# Editing an antibody Fv against a bacterial carrier domain-containing protein

The target is a bacterial carrier domain-containing protein: MNKKKFLNEIEEIIEVDAETLSGDELLEDLEDWDSLAVMGFIAMVDRQFSMTLDAEKIGQCKSVNDLCGLLGDKVSK

Starting Fv, numbered sequentially along each chain: VH: QVQLQESGAEVMKPGASVKISCKATGYDIKTRYMEWMKQRPGGGLEYIGEINPKKGTTYYNEKFKGKATFTADTSSNTAYMQLSSLTSEDSAVYYCARSLSSEYYWGQGTTLTVSS VL: DIELTQSPATLSVTPGDSVSLSCRASQSVYRYLHWYQQKSHEPPRLLIKYASESASGIPSRFSGSGSGTDFTLSINSVETEDFGMYFCGQVFDEPETFGGGTKLEIK

Here is the predicted structure of the unmutated complex.
């Protein structure tokens, strides 16, 4: 999946317009990145990639790019 | 209710250009990508590409580069696709669709016939 | 481009039969595979999203399964309104692509 399409999944979760995220954003600076958004991200990744992410690994992420990194080579640069 | 209303059927001569409209109601087109698809007689569906109506950024399937051009008018909540240098191979039904990870809405289709 | 191969090209069945339609991808699309129904002179109708999730308002006799490269649409006890074309489409990567379709017709 190219990065644009994956970022759009995150944009849908936090309810921002398409192409708002570049990946460099710090998660702590995203007001809408809350516990509901984390649960939505876990559910999206499980549903769409059949991957189980835990909240601890997501909590270790600092940027939106770190979230992409959890997917490894399933998301291209 | 989200609805996508496309412009009416077109009959065109080879070499002409045509502009198909897709008017959205029930949501603001600035918030989502708008996709375009082609369907020839016999059922084959092809993705032409998409536009971000807010930013005007586009993606075109390589097969349609130079053939299709997307624009949008956010004040009228309408997306457009122009097809240039028409040939009989452009005769098809063209759909707009709103891309969304959980919901997918299609226009009713615009039939284009290109004949001598 | 990710190629989707649907089989069979045509299924001839009697109402009440159960059927399975196949869609095979040239590379993994994970669960980014949708199924559509299309009747004559209508736009495609989304049936199944993300391989197995029913779209809003879709009868429970339609179900989807699979992930990666091998996907199945199942119709349990076909009804007369189910005859038409069925497409799979992948949205994992650009360009988005569709299968060639399976025609479900009355025997």
């Amino acid at each position: 999946m190219n990065k644009k399409k994956f970022l759009n999944e995150i944009e849908e979760i936090i309810e921002v317009d398409a192409e708002t995220l570049s990946g460099d954003e710090l998660l702590e600076d995203l007001e809408d990145w809350d516990s509901l958004a984390v649960m939505g991200f876990i559910a999206m990744v499980d549903r769409q990639f059949s991957m189980t992410l835990d909240a601890e690994k997501i909590g270790q992420c600092k940027s939106v790019n770190d979230l992409c990194g959890l997917l490894g080579d399933k998301v291209s640069k | 209710q989200v609805q996508l209303q496309e412009s009416g059927a077109e009959v065109m001569k080879p070499g002409a250009s045509v502009k198909i409209s897709c008017k959205a109601t029930g949501y603001d087109i600035k918030t989502r990508y708008m996709e375009w698809m082609k369907q020839r007689p016999g059922g084959g569906l092809e993705y032409i590409g998409e536009i971000n109506p807010k930013k005007g950024t586009t993606y075109y399937n390589e097969k349609f580069k130079g053939k299709a051009t997307f624009t949008a008018d956010t004040s009228s909540n309408t997306a457009y696709m122009q097809l240039s240098s028409l040939t009989s191979e452009d005769s098809a039904v063209y759909y707009c669709a709103r891309s969304l990870s959980s919901e997918y809405y299609w226009g009713q289709g615009t039939t284009l016939t290109v004949s001598s | 481009d990710i190629e989707l191969t649907q089989s069979p090209a045509t299924l001839s069945v009697t109402p009440g039969d159960s059927v399975s339609l196949s869609c095979r991808a040239s590379q993994s699309v994970y669960r980014y595979l949708h199924w559509y129904q299309q009747k004559s002179h209508e736009p495609p109708r989304l049936l199944i999203k993300y391989a197995s999730e029913s779209a809003s308002g879709i009868p429970s006799r339609f179900s989807g399964s699979g992930s990666g490269t091998d996907f199945t649409l199942s119709i349990n006890s076909v009804e007369t309104e189910d005859f038409g074309m069925y497409f799979c489409g992948q949205v994992f990567d650009e360009p988005e692509t569709f299968g060639g379709g399976t025609k479900l017709e009355i025997k």

All structures and binding outcomes here are predictions from a modelled interface, not measurements.

## Trial 1: VH serine 101 to phenylalanine

Within the binder, this edit is predicted to leave affinity about the same. VH Ser101 only grazes target Glu9, Glu12 and Arg47. The phenylalanine rests against Glu9, but a hydrophobic ring may have little to gain among charged residues. The starting design remains the current lead.

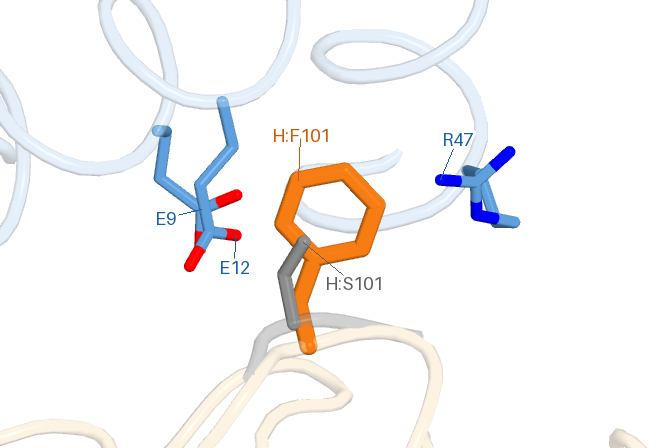
VH serine 101 (gray) to phenylalanine (orange), with target Glu9, Glu12 and Arg47 (blue). These views use one predicted model apiece and draw its polar contacts as dashes; some don't hold up in repeat predictions, and the text doesn't count them.

## Trial 2: VL aspartate 93 to serine

Scoring this edit suggests far poorer binding. In CDR-L3, VL Asp93 hydrogen-bonds to the backbone of target Asn2. Serine may be too short to replace it, although the variant has no reliable modelled placement to confirm this. The edit is dropped.

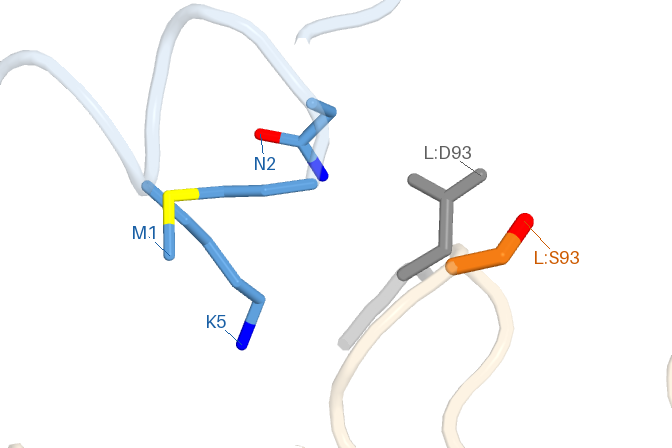
VL aspartate 93 to serine, with target Met1, Asn2 and Lys5.

## Trial 3: VH asparagine 52 to lysine and VL tyrosine 30 to tryptophan

In this variant, predicted recognition of the target is far poorer. VH Asn52 hydrogen-bonds to target Glu19, while VL Tyr30 lies against target Phe49 and Lys74. Either larger replacement could crowd its site, but the modelled complex is too uncertain to tell. Neither is kept.

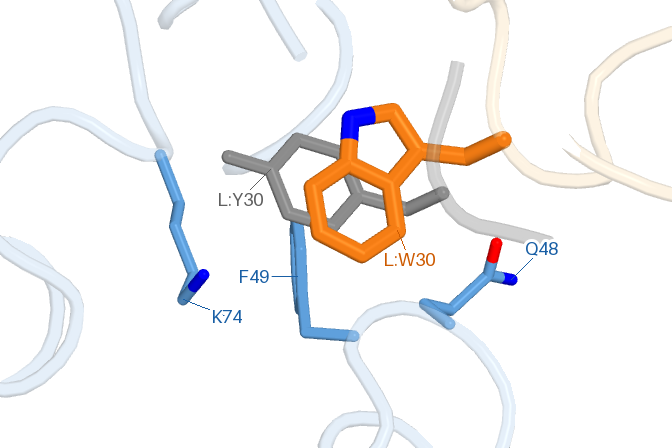
VL tyrosine 30 to tryptophan, with target Gln48, Phe49 and Lys74.

## Trial 4: VL phenylalanine 92 to aspartate

This edit sharply decreases predicted affinity and is discarded. VL Phe92 makes a hydrophobic contact with target Met1, and the variant cannot be placed with confidence. A small, charged carboxylate is probably a poor substitute for a ring beside methionine.

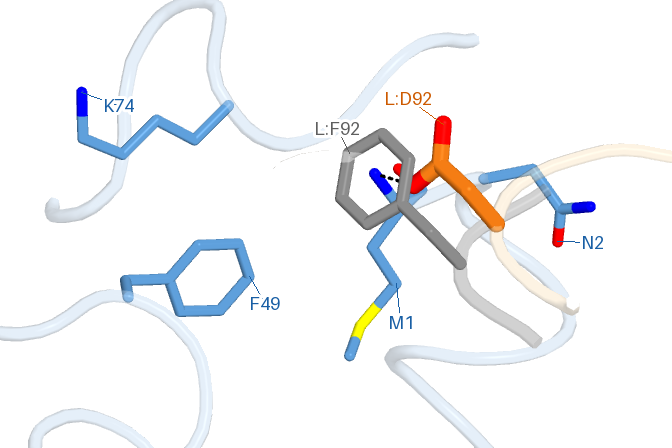
VL phenylalanine 92 to aspartate, with target Met1, Asn2, Phe49 and Lys74.

## Trial 5: VH leucine 100 to tyrosine and VL glutamate 94 to aspartate

Scoring this pair suggests better binding, and the variant becomes the current lead. In CDR-H3, VH Leu100 hardly reaches target Glu12, whereas the longer tyrosine packs against it. VL Glu94 hydrogen-bonds to target Asn2, forms a salt bridge with Lys4 and leans on Lys5. The shorter aspartate keeps the Asn2 bond and makes its salt bridge with Lys5. The gain could come from the added packing, the shifted charge pair or both.

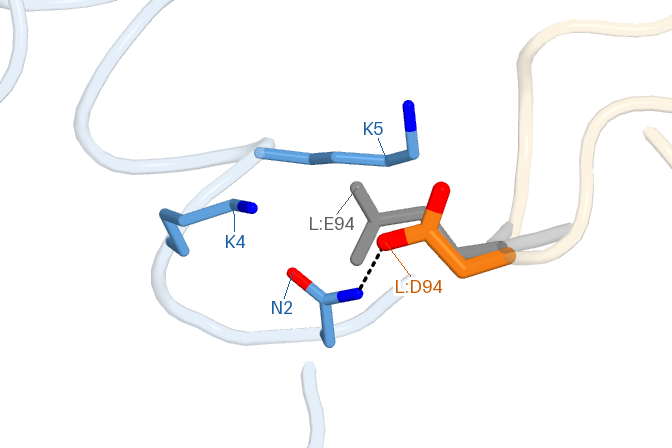
VL glutamate 94 to aspartate, with target Asn2, Lys4 and Lys5.

## Trial 6: VL tyrosine 50 to lysine

In this variant, recognition is predicted to be poorer. VL Tyr50 rests on target Gln48, while lysine instead forms a salt bridge with target Glu9. Elsewhere, VL Arg31 ends up near the like-charged target Arg47, VH Tyr100 leaves target Glu12, and VL Asp93 loses its bond to target Asn2. These costs appear to outweigh the new charge pair, and tyrosine stays.

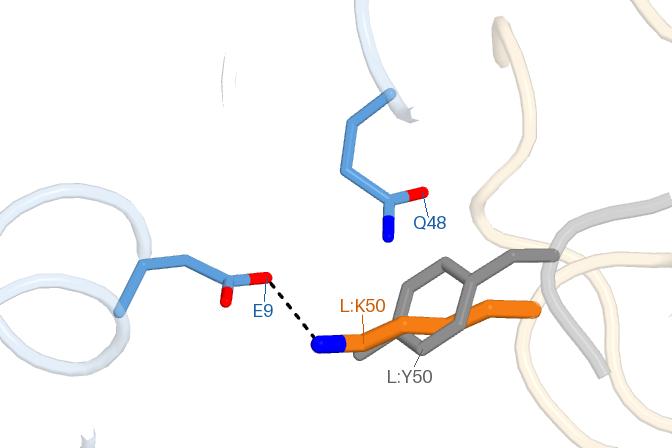
VL tyrosine 50 to lysine, with target Glu9 and Gln48.

## Trial 7: VH lysine 55 to aspartate and VL aspartate 93 to valine

Together, these edits greatly decrease predicted affinity. VH Lys55 lies along target Glu19 and bonds to its backbone, while VL Asp93 touches target Met1 and bonds to the Asn2 backbone. No dependable structure emerges for the variant. Aspartate might repel Glu19, and the valine side chain cannot hydrogen-bond. The current lead stands.

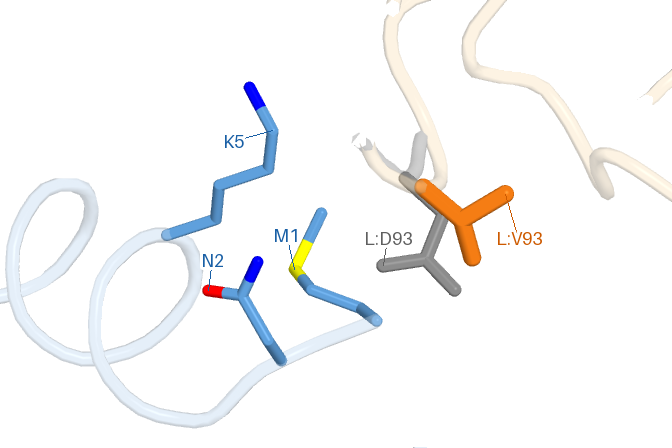
VL aspartate 93 to valine, overlaid on the earlier design's pose, with target Met1, Asn2 and Lys5.

## Trial 8: VL tyrosine 30 to phenylalanine and VL tyrosine 32 to glutamine

Scoring these CDR-L1 edits suggests poorer binding, so neither is kept. VL Phe30 preserves the packing against target Phe49 and Lys74. VL Gln32 still meets target Met1, Gln48 and Phe49, but lacks the tyrosine's packing and hydrogen bond with Glu9. That loss is a plausible cause, though not an isolated one: despite new contacts elsewhere, VH Tyr100 also leaves target Glu12 and VL Asp93 loses its hydrogen bond.

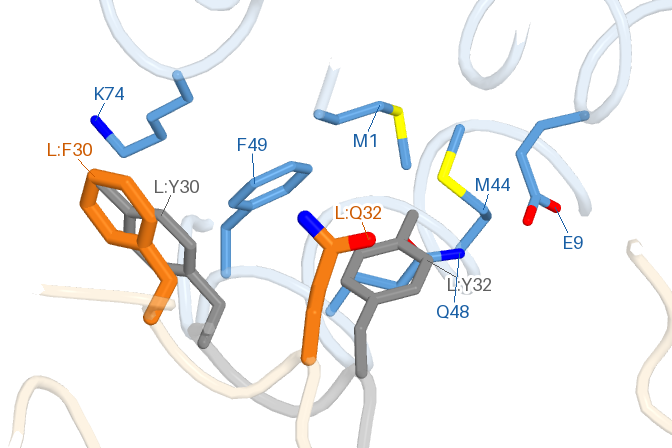
VL tyrosine 32 to glutamine and tyrosine 30 to phenylalanine, with target Met1, Glu9, Gln48, Phe49 and Lys74.

## Trial 9: VL aspartate 93 to glutamate

In this variant, predicted recognition is poorer. Glutamate gives up the contacts with target Met1 and Asn2 without finding a stable partner, and VH Tyr100 loses its packing against target Glu12. Negative charge alone seems insufficient at VL position 93. The current lead keeps aspartate.

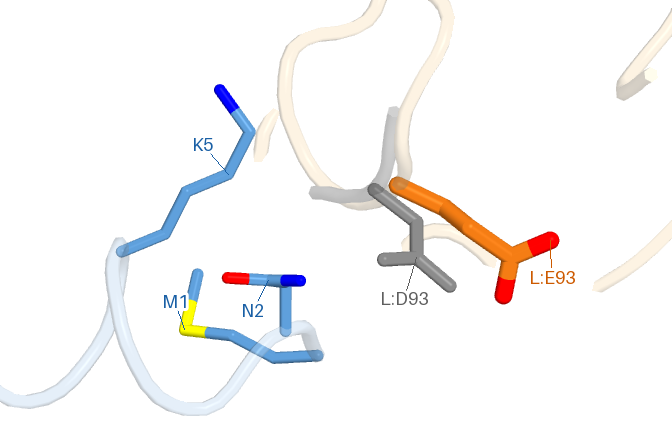
VL aspartate 93 to glutamate, with target Met1, Asn2 and Lys5.

## Trial 10: VH arginine 32 to leucine

This CDR-H1 edit greatly lowers predicted affinity and is dropped. The variant has no trustworthy placement, yet in the current lead VH Arg32 merely brushes target Ala18, which does not explain so large a loss. It does pair with target Glu12 in the starting design, so its charge may matter.

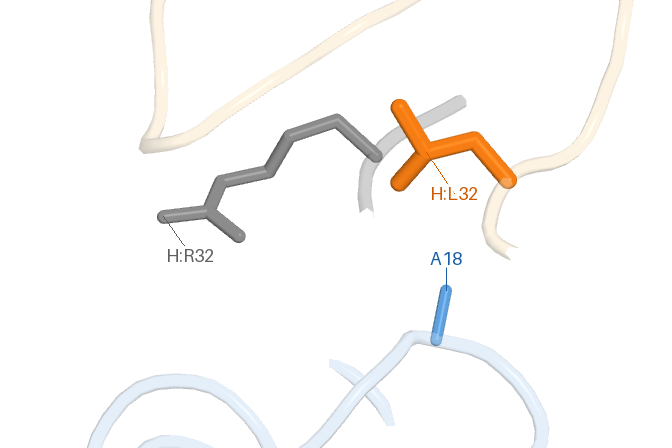
VH arginine 32 to leucine, with target Ala18.

## Trial 11: VL tyrosine 30 to serine

Scoring this edit suggests much poorer binding, with no convincing model of the complex. Serine retains a hydroxyl but removes the ring that lies against target Phe49 and Lys74. That broad surface probably suits both the aromatic neighbour and the lysine's hydrocarbon stem. Tyrosine stays.

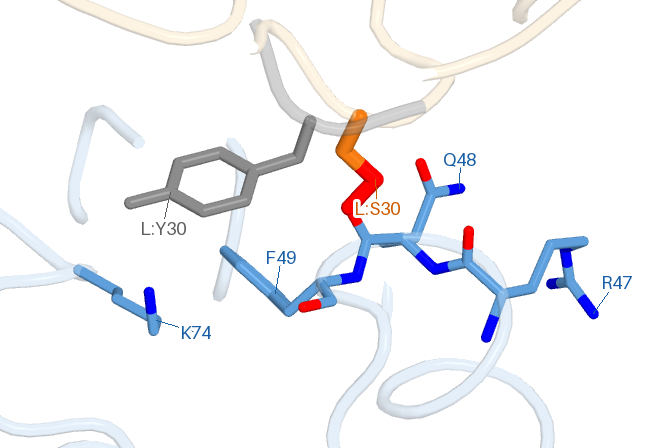
VL tyrosine 30 to serine, with target Arg47, Gln48, Phe49 and Lys74.

## Trial 12: VH asparagine 52 to alanine

In this variant, predicted recognition is better, making it the current lead. Alanine gives up the asparagine's hydrogen bonds to target Glu19 and the Ala18 backbone but still touches Glu19. Its CDR-H2 neighbours gain packing: VH Lys54 against target Asp17, VH Tyr59 against target Lys4, and VH Thr57 against Glu19 in place of a hydrogen bond. A small side chain may let the whole loop fit more closely, repaying the lost bonds.

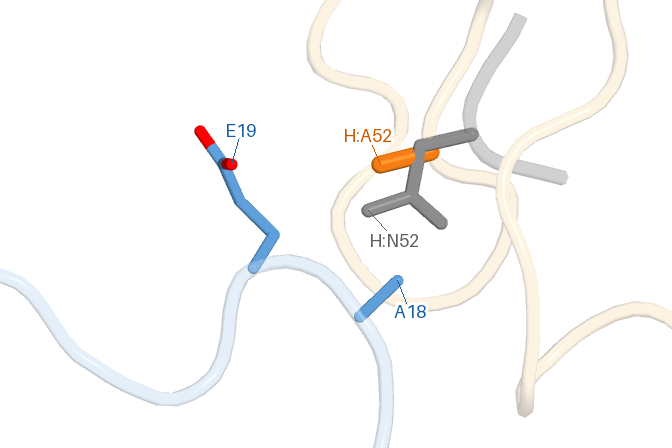
VH asparagine 52 to alanine, with target Ala18 and Glu19.

## Trial 13: VH tyrosine 33 to lysine and VL glutamate 96 to asparagine

Within the binder, this pair decreases predicted affinity and is not kept. VH Tyr33 spans target Lys4, Asn8 and Ala18 and hydrogen-bonds to Glu19. Lysine makes a salt bridge with Glu19 but no longer covers Lys4 or Asn8, and VH Tyr59 loses its contacts with target Lys4 and Glu19. Meanwhile, VL Asn96 replaces a salt bridge to target Lys5 with a hydrogen bond. Either edit could be responsible.

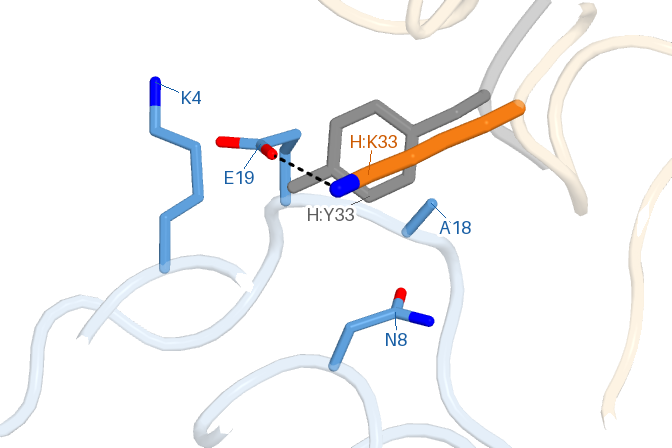
VH tyrosine 33 to lysine, with target Lys4, Asn8, Ala18 and Glu19.

## Trial 14: VH tyrosine 100 to phenylalanine and VL tyrosine 30 to lysine

Scoring this pair suggests far poorer binding, and the current lead stands. The VH edit removes only a hydroxyl from the ring on target Glu12. The VL edit replaces the ring on target Phe49 and Lys74 with a charge that Lys74 could repel. Trial 11 makes the VL edit the likelier cause, but no reliable structure is available and the effects are not separated.

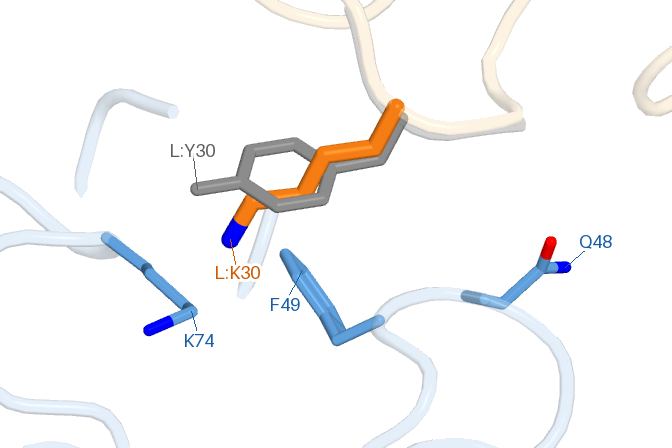
VL tyrosine 30 to lysine, overlaid on the earlier design's pose, with target Gln48, Phe49 and Lys74.

## Trial 15: VL valine 91 to aspartate

In this variant, recognition is predicted to be poorer, so valine stays. VL Val91 skims target Met1 and Lys5, and aspartate only skims Lys5, forming no salt bridge. These contacts explain little, though an unpaired charge near the interface may be costly.

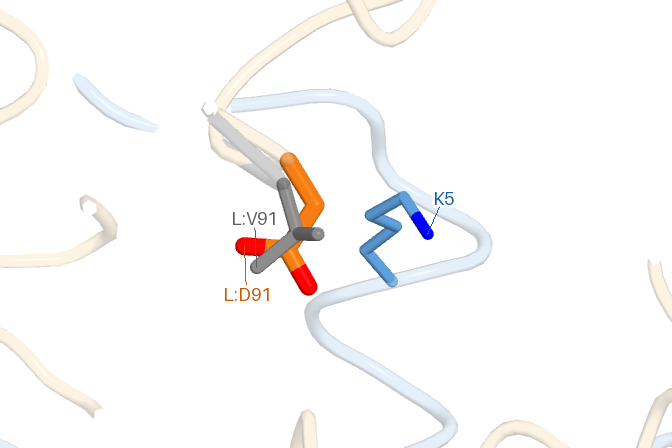
VL valine 91 to aspartate, with target Lys5.

## Trial 16: VH tyrosine 33 to glutamate and VL arginine 31 to serine

These edits sharply decrease predicted affinity and are discarded. VH Glu33 hydrogen-bonds to target Asn8 but loses the ring's packing and puts a negative charge near target Glu19. VH Tyr59 again loses its contacts. VL Ser31 stays against target Gln48, exchanging a bond to the Arg47 backbone for one to the Gln48 backbone. Repulsion and lost packing plausibly dominate, even though VH Arg32 regains its salt bridge with target Glu12. The VL edit may contribute too.

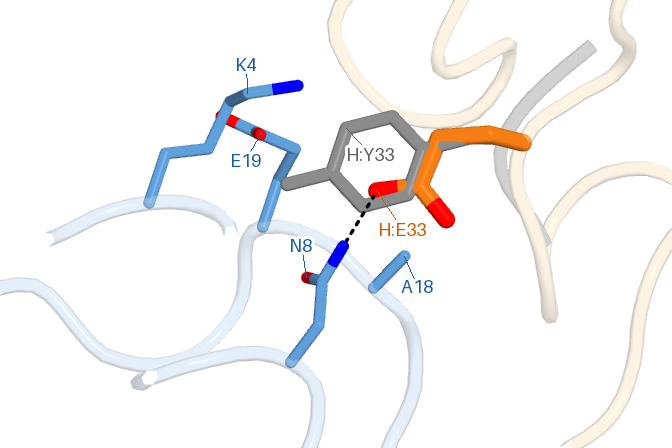
VH tyrosine 33 to glutamate, with target Lys4, Asn8, Ala18 and Glu19.

## Trial 17: VL tyrosine 50 to leucine

Scoring this CDR-L2 edit suggests essentially unchanged binding, and the current lead keeps tyrosine. Leucine rests on target Gln48 as tyrosine does. VL Glu53 gains packing against target Arg47, while VL Phe92 loses it against target Phe49. Taken with trial 6, this suggests that the site suits uncharged bulk, aromatic or not.

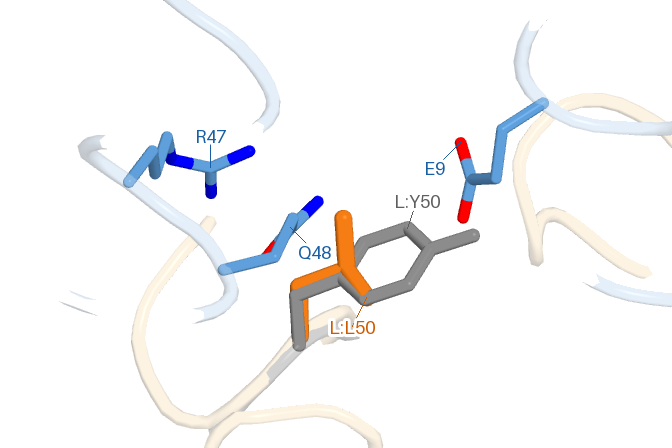
VL tyrosine 50 to leucine, with target Glu9, Arg47 and Gln48.

## Trial 18: VL aspartate 93 to glutamine

In this variant, predicted recognition is better, and it becomes the current lead. Aspartate touches target Met1 and bonds to the Asn2 backbone, whereas glutamine bonds to the Asn2 side chain. Neighbouring VL Asp94 now packs against Asn2 and bonds to it through its own backbone, although VL Phe92 leaves target Phe49. Since serine and the similarly sized glutamate both fare worse in earlier backgrounds, the benefit may come from combining reach with a neutral amide.

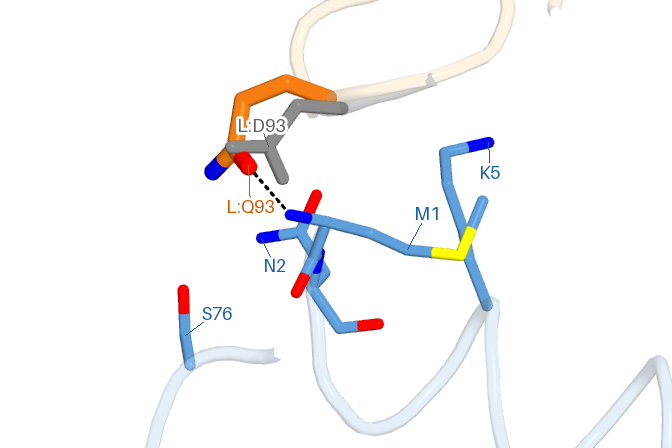
VL aspartate 93 to glutamine, with target Met1, Asn2, Lys5 and Ser76.

## The resulting design

The best design overall is: VH: QVQLQESGAEVMKPGASVKISCKATGYDIKTRYMEWMKQRPGGGLEYIGEIAPKKGTTYYNEKFKGKATFTADTSSNTAYMQLSSLTSEDSAVYYCARSYSSEYYWGQGTTLTVSS VL: DIELTQSPATLSVTPGDSVSLSCRASQSVYRYLHWYQQKSHEPPRLLIKYASESASGIPSRFSGSGSGTDFTLSINSVETEDFGMYFCGQVFQDPETFGGGTKLEIK

It carries VH asparagine 52 to alanine, VH leucine 100 to tyrosine, VL aspartate 93 to glutamine and VL glutamate 94 to aspartate. It is predicted to bind far better than the starting design, and its interface is modelled with confidence.

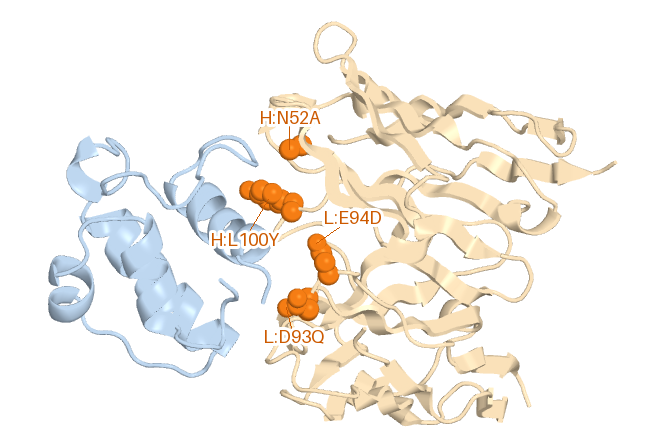
The whole complex, with the target pale blue, the binder pale orange and side chains that differ from the start as orange spheres.

## What this target wants from a binder

The predictions favor aromatic packing surrounded by matched charges. VL Tyr30, Tyr32 and Phe92 cover the target patch around Met1 and Phe49, while VH Tyr33 and Tyr59 reach across target Lys4 and Glu19. VH Tyr100 adds packing against target Glu12, though its benefit is seen only together with VL Asp94. Acidic side chains at VH 50, VL 94 and VL 96 meet target Lys4 and Lys5. VH Lys54 pairs with target Asp17, and VL Glu53 with target Arg47.

The models also favor a small residue at VH 52, glutamine at VL 93, arginine at VH 32, and either tyrosine or leucine at VL 50. They argue against replacing interface rings with small or charged residues, putting an acid near target Glu19, or adding one at VL 91. A new salt bridge is not expected to help if it costs the packing around it.